# Side-chain substitutions in a minibinder against bacterial ribonuclease H

Target, ribonuclease H: MTLAPSSVLIYTDGACTGNPGPGGWACIVSLPDGTVHELGGGVKETTNNRMEMAAAIRALAMLELKEATPIVLYTDSSYVIKGITQWIWGWRSRGWKSADGKDVANRELWEELLRQVTRLKPSSVDWRYVRGHSGYAGNERCDEIAVSFAKSKPEQLYVGPRDGYFIDLNELPDAEPIPENKKPSTAGGSTGYGKGSSTGYGNKGGNGGSGPTTYLSYHNGVLQRHKSWAECERRVKGQSGAKFKKAKSPSEEREILIGWGLDPQMRIE

Starting minibinder: MSDEIILPIEFDDDPFYAKIKDGKVYFGEDPDDLEDLDLTKKELKQFLKGISKQLSPEEKKLVEKIVSKNFGDDFKLED

The two are predicted to dock like this:
Amino acid sequence: MTLAPSSVLIYTDGACTGNPGPGGWACIVSLPDGTVHELGGGVKETTNNRMEMAAAIRALAMLELKEATPIVLYTDSSYVIKGITQWIWGWRSRGWKSADGKDVANRELWEELLRQVTRLKPSSVDWRYVRGHSGYAGNERCDEIAVSFAKSKPEQLYVGPRDGYFIDLNELPDAEPIPENKKPSTAGGSTGYGKGSSTGYGNKGGNGGSGPTTYLSYHNGVLQRHKSWAECERRVKGQSGAKFKKAKSPSEEREILIGWGLDPQMRIE
Amino acid sequence: MSDEIILPIEFDDDPFYAKIKDGKVYFGEDPDDLEDLDLTKKELKQFLKGISKQLSPEEKKLVEKIVSKNFGDDFKLED
Repeated sequence: MTLAPSSVLIYTDGACTGNPGPGGWACIVSLPDGTVHELGGGVKETTNNRMEMAAAIRALAMLELKEATPIVLYTDSSYVIKGITQWIWGWRSRGWKSADGKDVANRELWEELLRQVTRLKPSSVDWRYVRGHSGYAGNERCDEIAVSFAKSKPEQLYVGPRDGYFIDLNELPDAEPIPENKKPSTAGGSTGYGKGSSTGYGNKGGNGGSGPTTYLSYHNGVLQRHKSWAECERRVKGQSGAKFKKAKSPSEEREILIGWGLDPQMRIE
Repeated sequence: MSDEIILPIEFDDDPFYAKIKDGKVYFGEDPDDLEDLDLTKKELKQFLKGISKQLSPEEKKLVEKIVSKNFGDDFKLED
């Protein structure tokens, strides 16, 4: 697969020798002017996910584009891709707070990544997943650089003509689907995190509150309670003006009714 | 036929609304107070592909129709 000649091509990678622990980030940026820039840095105490994010942020931050330019970014971090293309909208909508009222993990890096993506408009980033250790020279070189910074033995970074670059960037990775998080057969999501990580999921989707989770729907003057998202979705799907929300307790149900402008004692069918 | 659709979707196990109208995505927890995400055409298509598995076949057809009409191309969602 090939890129249009005027495209920006980016590979990114992060590495960490613990979680937390010493880490490094790296990116390779090939510009339309025919130059290649390797960037990298180290952090004494960090995580894999933070280094993956730092690599993407730094790669985008160095771009100075005068016209709409295609940007293709390869990463082996499903966390970065899912975060910037899907999760970030819910986080921003809720004021960057998780269910327990604390800031979303890595909030400051997500805000910065979103700022860089927004700054580059009308240029858009095409986020592409590459499987780690898959043999693609750009990804492997980024891993080498990132590891070198994590070990405080930094590689010498190339800046110069693409024609003189010792890494072959002409063979692009095949498009690969982003790995799905494994999920029980119940509604709702679960997530995987980080490159090379086999750690469990975060606190997302925990429903061990003080009562059973319910879903409320309101449409055409009728308020209904559902025991599952699937039941609620069936009612509200395709219905203009339908309202719905998840409640973790009877008191949250009341708050939802009040927020919808309804009588908190309204009968729930 | 409406030139808009409101989609109930789930992010991080919580329900949200996504409204697709006039080549834009509006998003939030309150259907009466949705935020324009200010997405480019490419970002909008990427957003929709990311939620594609949550959409019914009927919703996919409507989204494809609305987006294709607004951008003048043949937009398709994956199953």

The site on the target includes a helical face around W89 and R94, a strand from S124 to W127 preceded by K121, and a patch formed by W229 and the lysine-rich stretch K243 to K246. All structures and binding outcomes here come from computed models, not from measurement. Each candidate is compared with its parent, the best design at that point. Residue numbers up to 79 belong to the binder, and higher ones to the target.

## The binder's strands and loops

The first candidate, L37Y+K53D, alters a loop leucine resting on target W89 and a helical lysine salt-bridged to E180. It is predicted to bind worse and has no reliable modelled pose. Aspartate may repel E180, or tyrosine may crowd W89; the pair does not separate these possibilities.

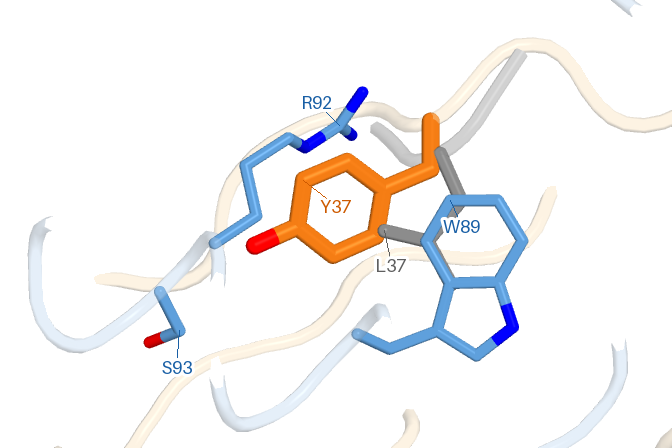
L37Y laid onto the parent's pose near W89, R92 and S93, with the old side chain gray, the new one orange and target residues blue. Only one of the repeated predictions is pictured each time, with dashes for its possible hydrogen bonds; only those that persist from model to model count as bonds in the text.

In F16V+S56F, the original phenylalanine lies against target G90 and R94, while the serine only grazes K237. Predicted binding is worse, with no dependable placement. Valine may be too short to reach the helix, although the added bulk at 56 could also be responsible.

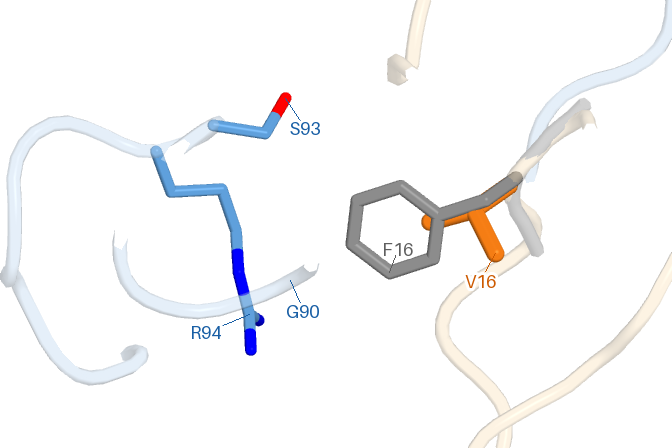
F16V laid onto the parent's pose beside G90, S93 and R94.

D32E lengthens a loop acid that pairs with target K243. Predicted binding is essentially unchanged, and the parent stays. Glutamate keeps the salt bridge, suggesting that a flexible lysine accommodates either length.

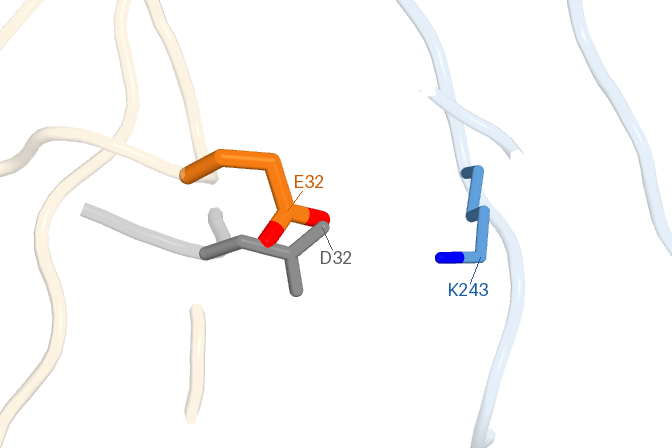
D32E beside target K243.

D14E+L37F changes a strand aspartate that bridges target R94 and K246, together with the leucine on W89. This candidate is predicted to bind worse and cannot be placed with confidence. Both substitutions keep the chemical class but add size, so fit may be the difficulty.

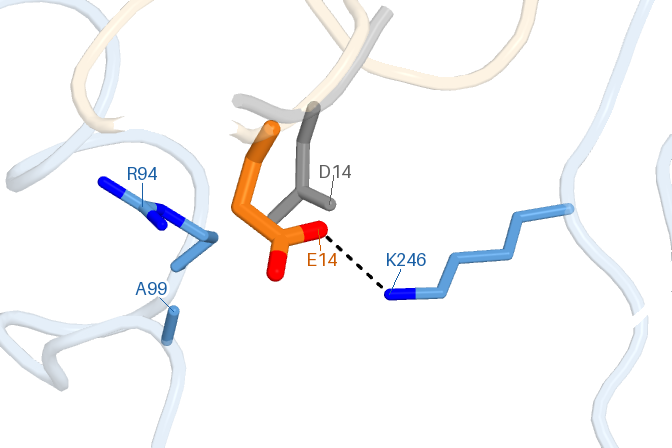
D14E with target R94, A99 and K246.

## The first helix and surrounding contacts

Q46K+G50K puts two lysines into the binder's first helix, where the glutamine touches target T85 and the glycine just brushes Q86. The model predicts worse binding and finds no convincing pose. Added positive charge or lost clearance at 50 could account for this.

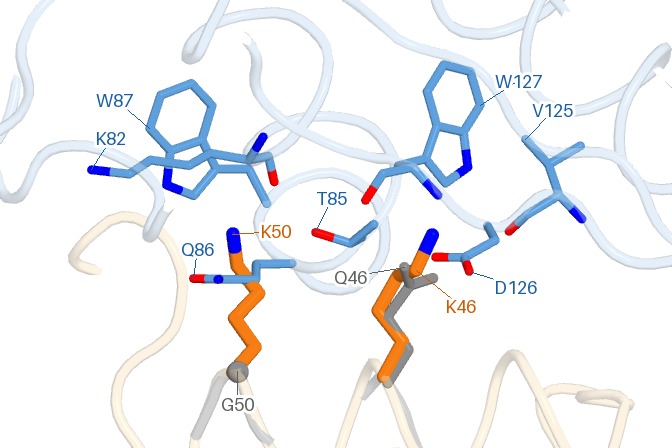
Q46K+G50K laid onto the parent's pose near T85, Q86, D126 and W127.

L39F+T40I modifies the loop before that helix, where L39 meets target W89 and T40 meets K121. Binding is predicted to be worse, and the pose is uncertain. The larger, more hydrophobic pair may not fit this loop's position against the target.

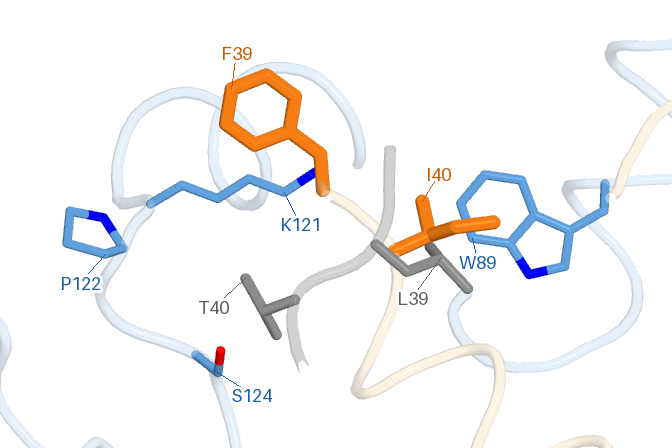
L39F+T40I laid onto the parent's pose near W89, K121 and S124.

D13R+F47M replaces an aspartate whose backbone hydrogen-bonds to target K246 and a phenylalanine lying on W89. It too is predicted to bind worse, without a trustworthy pose. Arginine brings positive charge toward lysines and methionine removes an aromatic contact, either of which might be costly.

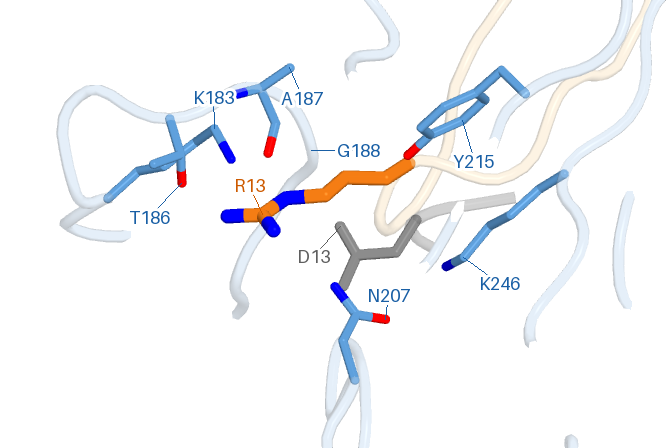
D13R laid onto the parent's pose near K183, Y215 and K246.

F27A removes a strand residue's ring from target W89, G90 and S93. Worse binding is predicted, and no clear pose emerges. As the only substitution, it suggests that position 27 needs more nonpolar bulk than a methyl group.

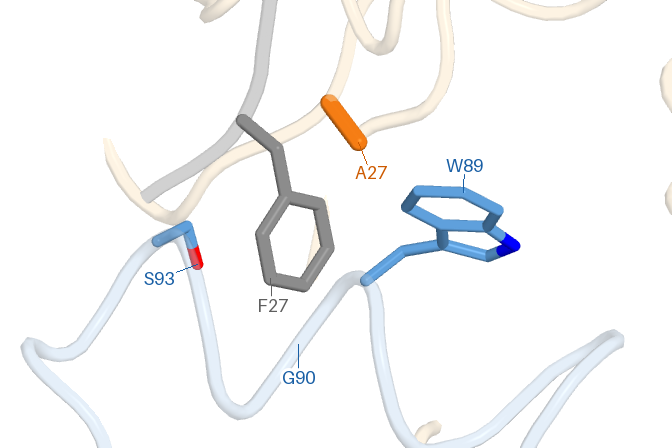
F27A facing target W89, G90 and S93.

E10F+G50K changes a strand glutamate lying along target W229 and the glycine near Q86. The candidate is predicted to bind worse, with its placement unresolved. G50K has now appeared in two such candidates, which casts suspicion on it without isolating it.

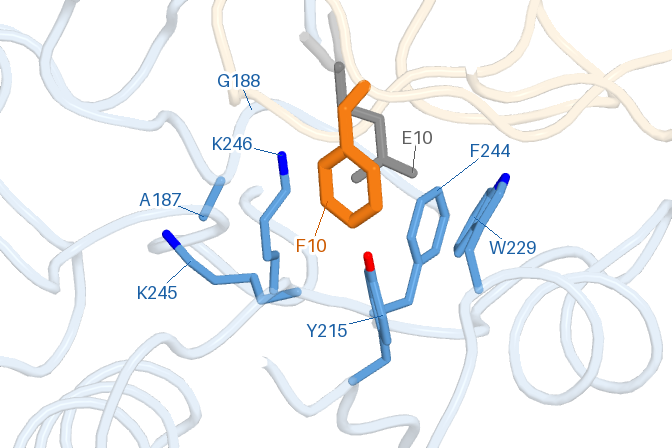
E10F with target Y215, W229 and F244.

K42L+K53S replaces two helical lysines, one against target S124 and D126, the other paired with E180. It is predicted to bind far better and becomes the parent. L42 keeps both neighbours, S53 makes no persistent contact, and binder Q46 gains a hydrogen bond to the W127 backbone. Leucine's compact nonpolar side chain may seat the helix better against the target strand.

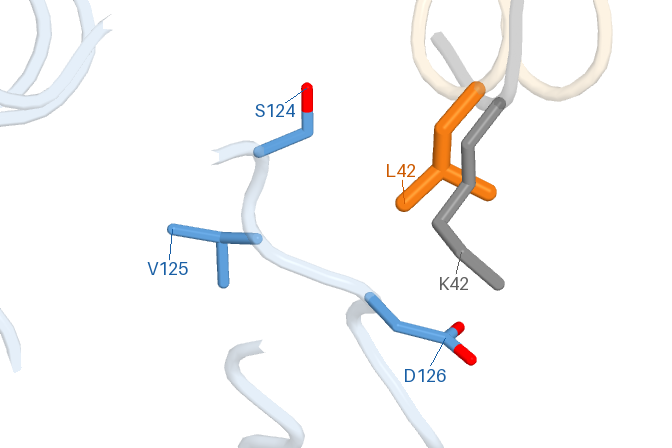
K42L against target S124, V125 and D126.

## Contacts around W89 and R94

F16M exchanges the ring lying on target G90 and R94 for a flexible thioether. Predicted binding is better, so the substitution is carried forward. Methionine keeps both contacts. Binder D13 gains a salt bridge to K183, and D14 gains a hydrogen bond to Y215 while losing its bridge to R94. Methionine may allow these adjustments while retaining a reach that valine lacks.

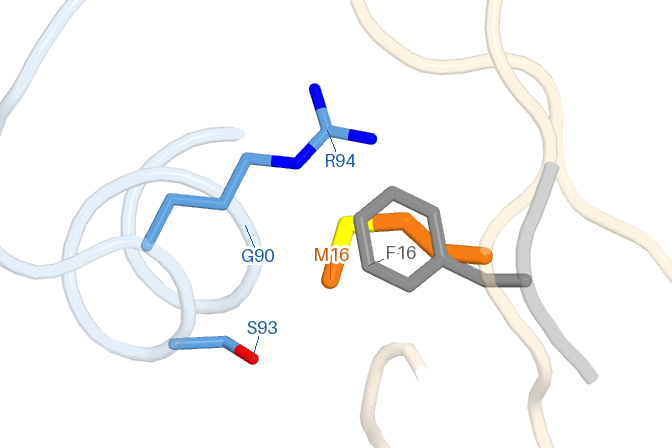
F16M beside target G90, S93 and R94.

L39V+Q46K shortens the leucine on target W89 and replaces the glutamine that touches T85 and bonds to W127. The prediction is for far worse binding. V39 still meets W89, and K46 keeps the backbone bond and adds a salt bridge to D126. However, the pose shifts, and the bridges from binder D13 to K183 and D38 to K121 disappear. The new ion pair apparently cannot compensate for disruption elsewhere.

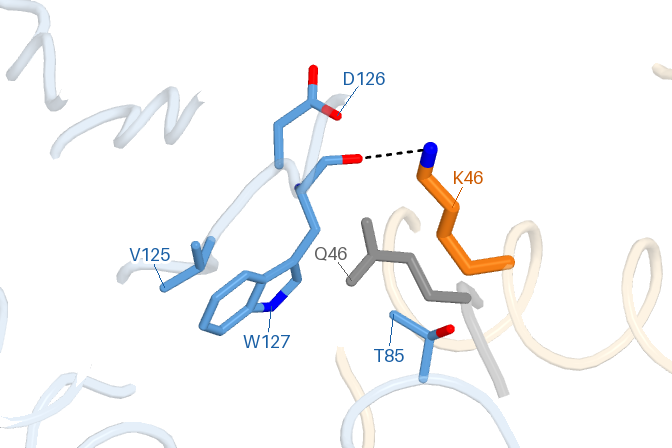
Q46K near target T85, D126 and W127.

D14S+L39A trims the aspartate contacting target Y215 and K246, and the leucine on W89. It is predicted to bind worse. In a shifted pose, S14 hydrogen-bonds to R94, A39 has no stable contact, and the same two salt bridges are lost. Both candidates that shorten L39 share this pattern, hinting that it helps position the binder.

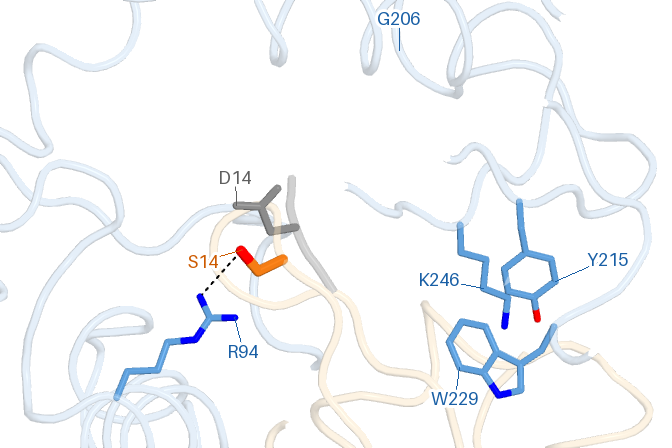
D14S with target R94, Y215 and K246.

F11L+F27L replaces two strand phenylalanines. In the parent, F11 contacts target W87, G90, W91 and R94, while F27 covers W89 and G90. This pair is predicted to bind better and forms the new parent. The pose shifts, leaving L11 on Q86 and L27 on W89, while binder P8 gains contacts with V236 and K237, and D12 with W87. Smaller side chains may let the binder settle differently, with leucine at 27 retaining packing that alanine cannot supply. Neither substitution can be credited alone.

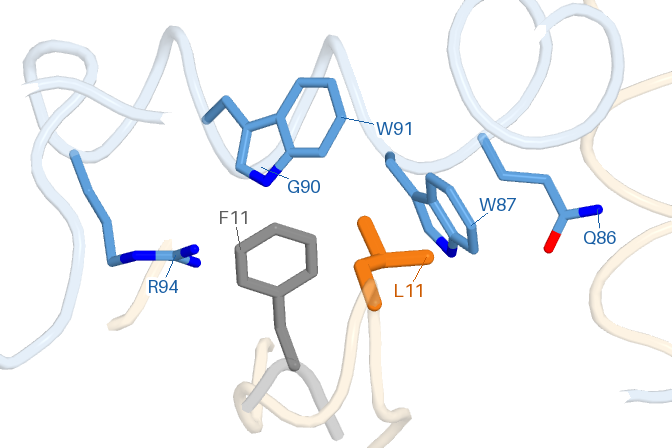
F11L near target Q86, W87, W91 and R94.

## The margins of the interface

A18V enlarges a strand residue with no lasting target contact. Predicted binding is about the same, and the parent is retained. Valine also stays clear of the target, which probably explains the indifference, although binder D32 regains its bridge to K243.

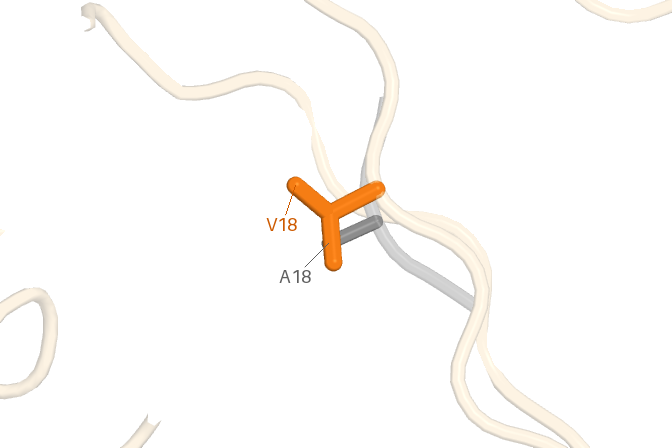
A18V, with no target residue close enough to be drawn.

S53K restores lysine where serine only skims target E180. The model predicts no appreciable change, so serine remains. The salt bridge returns without evident benefit, suggesting that K42L supplied most of the earlier paired gain.

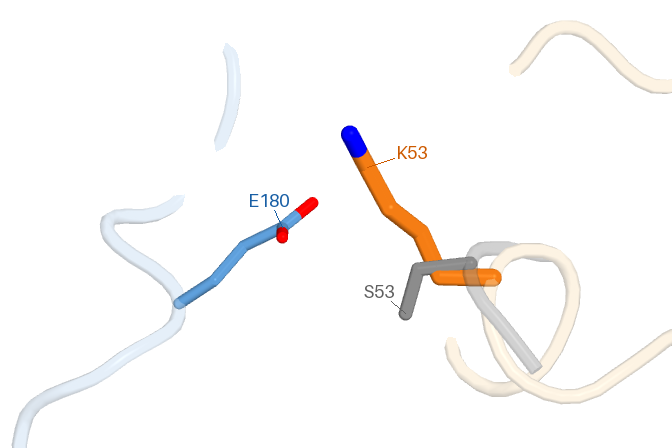
S53K beside target E180.

D38Y replaces a loop aspartate whose backbone hydrogen-bonds to target K121. It is predicted to bind far worse, and no credible pose remains. Tyrosine could in principle make the same backbone bond, so the contacts do not explain the result. Aspartate may support the loop's shape or attract the nearby lysine.

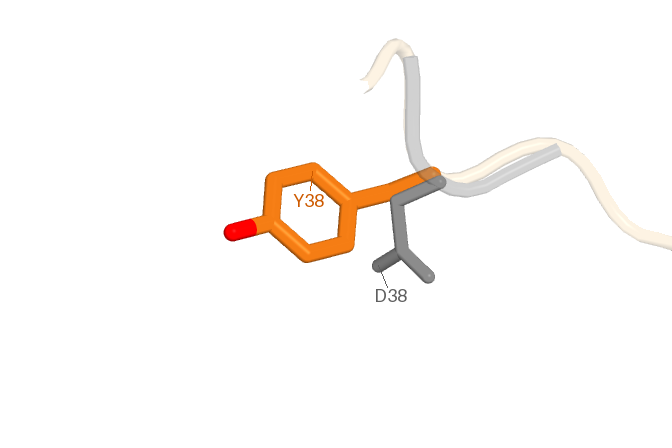
D38Y laid onto the parent's pose, with no target residue close enough to be drawn.

## What the target asks of a binder

The best design carries F11L+F16M+F27L+K42L+K53S. It has a confidently modelled interface and is predicted to bind far better than the starting design.

Its sequence: MSDEIILPIELDDDPMYAKIKDGKVYLGEDPDDLEDLDLTKLELKQFLKGISSQLSPEEKKLVEKIVSKNFGDDFKLED

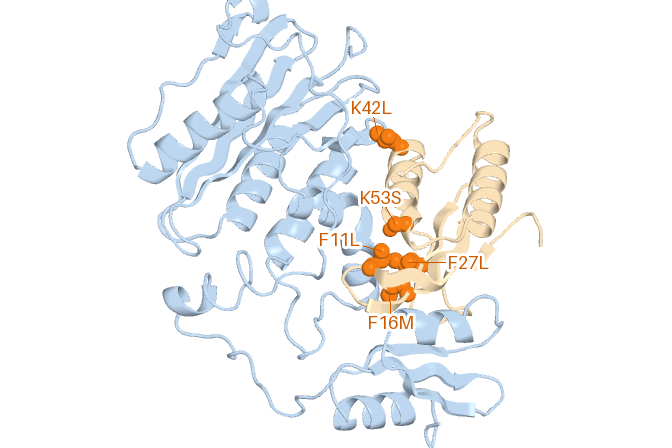
The whole final complex, with the target pale blue, the binder pale orange and side chains that differ from the start as orange spheres.

The predictions favor a nonpolar cluster on target W89, formed by binder L27, L37, L39 and F47. They also favor leucine at 42 against S124 and D126, with Q46 hydrogen-bonding to D126 and the W127 backbone. Leucines at 11 and 27 are preferred together over phenylalanines. Methionine is preferred at 16, although it keeps no steady target contact in the final model.

Binder P8, E10, P15 and Y17 cover the W229 and F244 patch, though only E10 was varied. Acids complement the target's basic residues, with D14 meeting R94, E29 meeting K245, E35 meeting R92, E43 meeting K121 and E59 meeting K237. Positions 18, 32 and 53 tolerate valine, glutamate and lysine, respectively.

The clearest substitutions to avoid are alanine at 27 and tyrosine at 38. On evidence from paired substitutions only, the predictions also disfavor aromatics at 37, resizing L39, replacing D14, and positive charge at 13, 46 or 50. Overall, they favor well-fitted, medium-sized nonpolar side chains over added bulk or an extra salt bridge.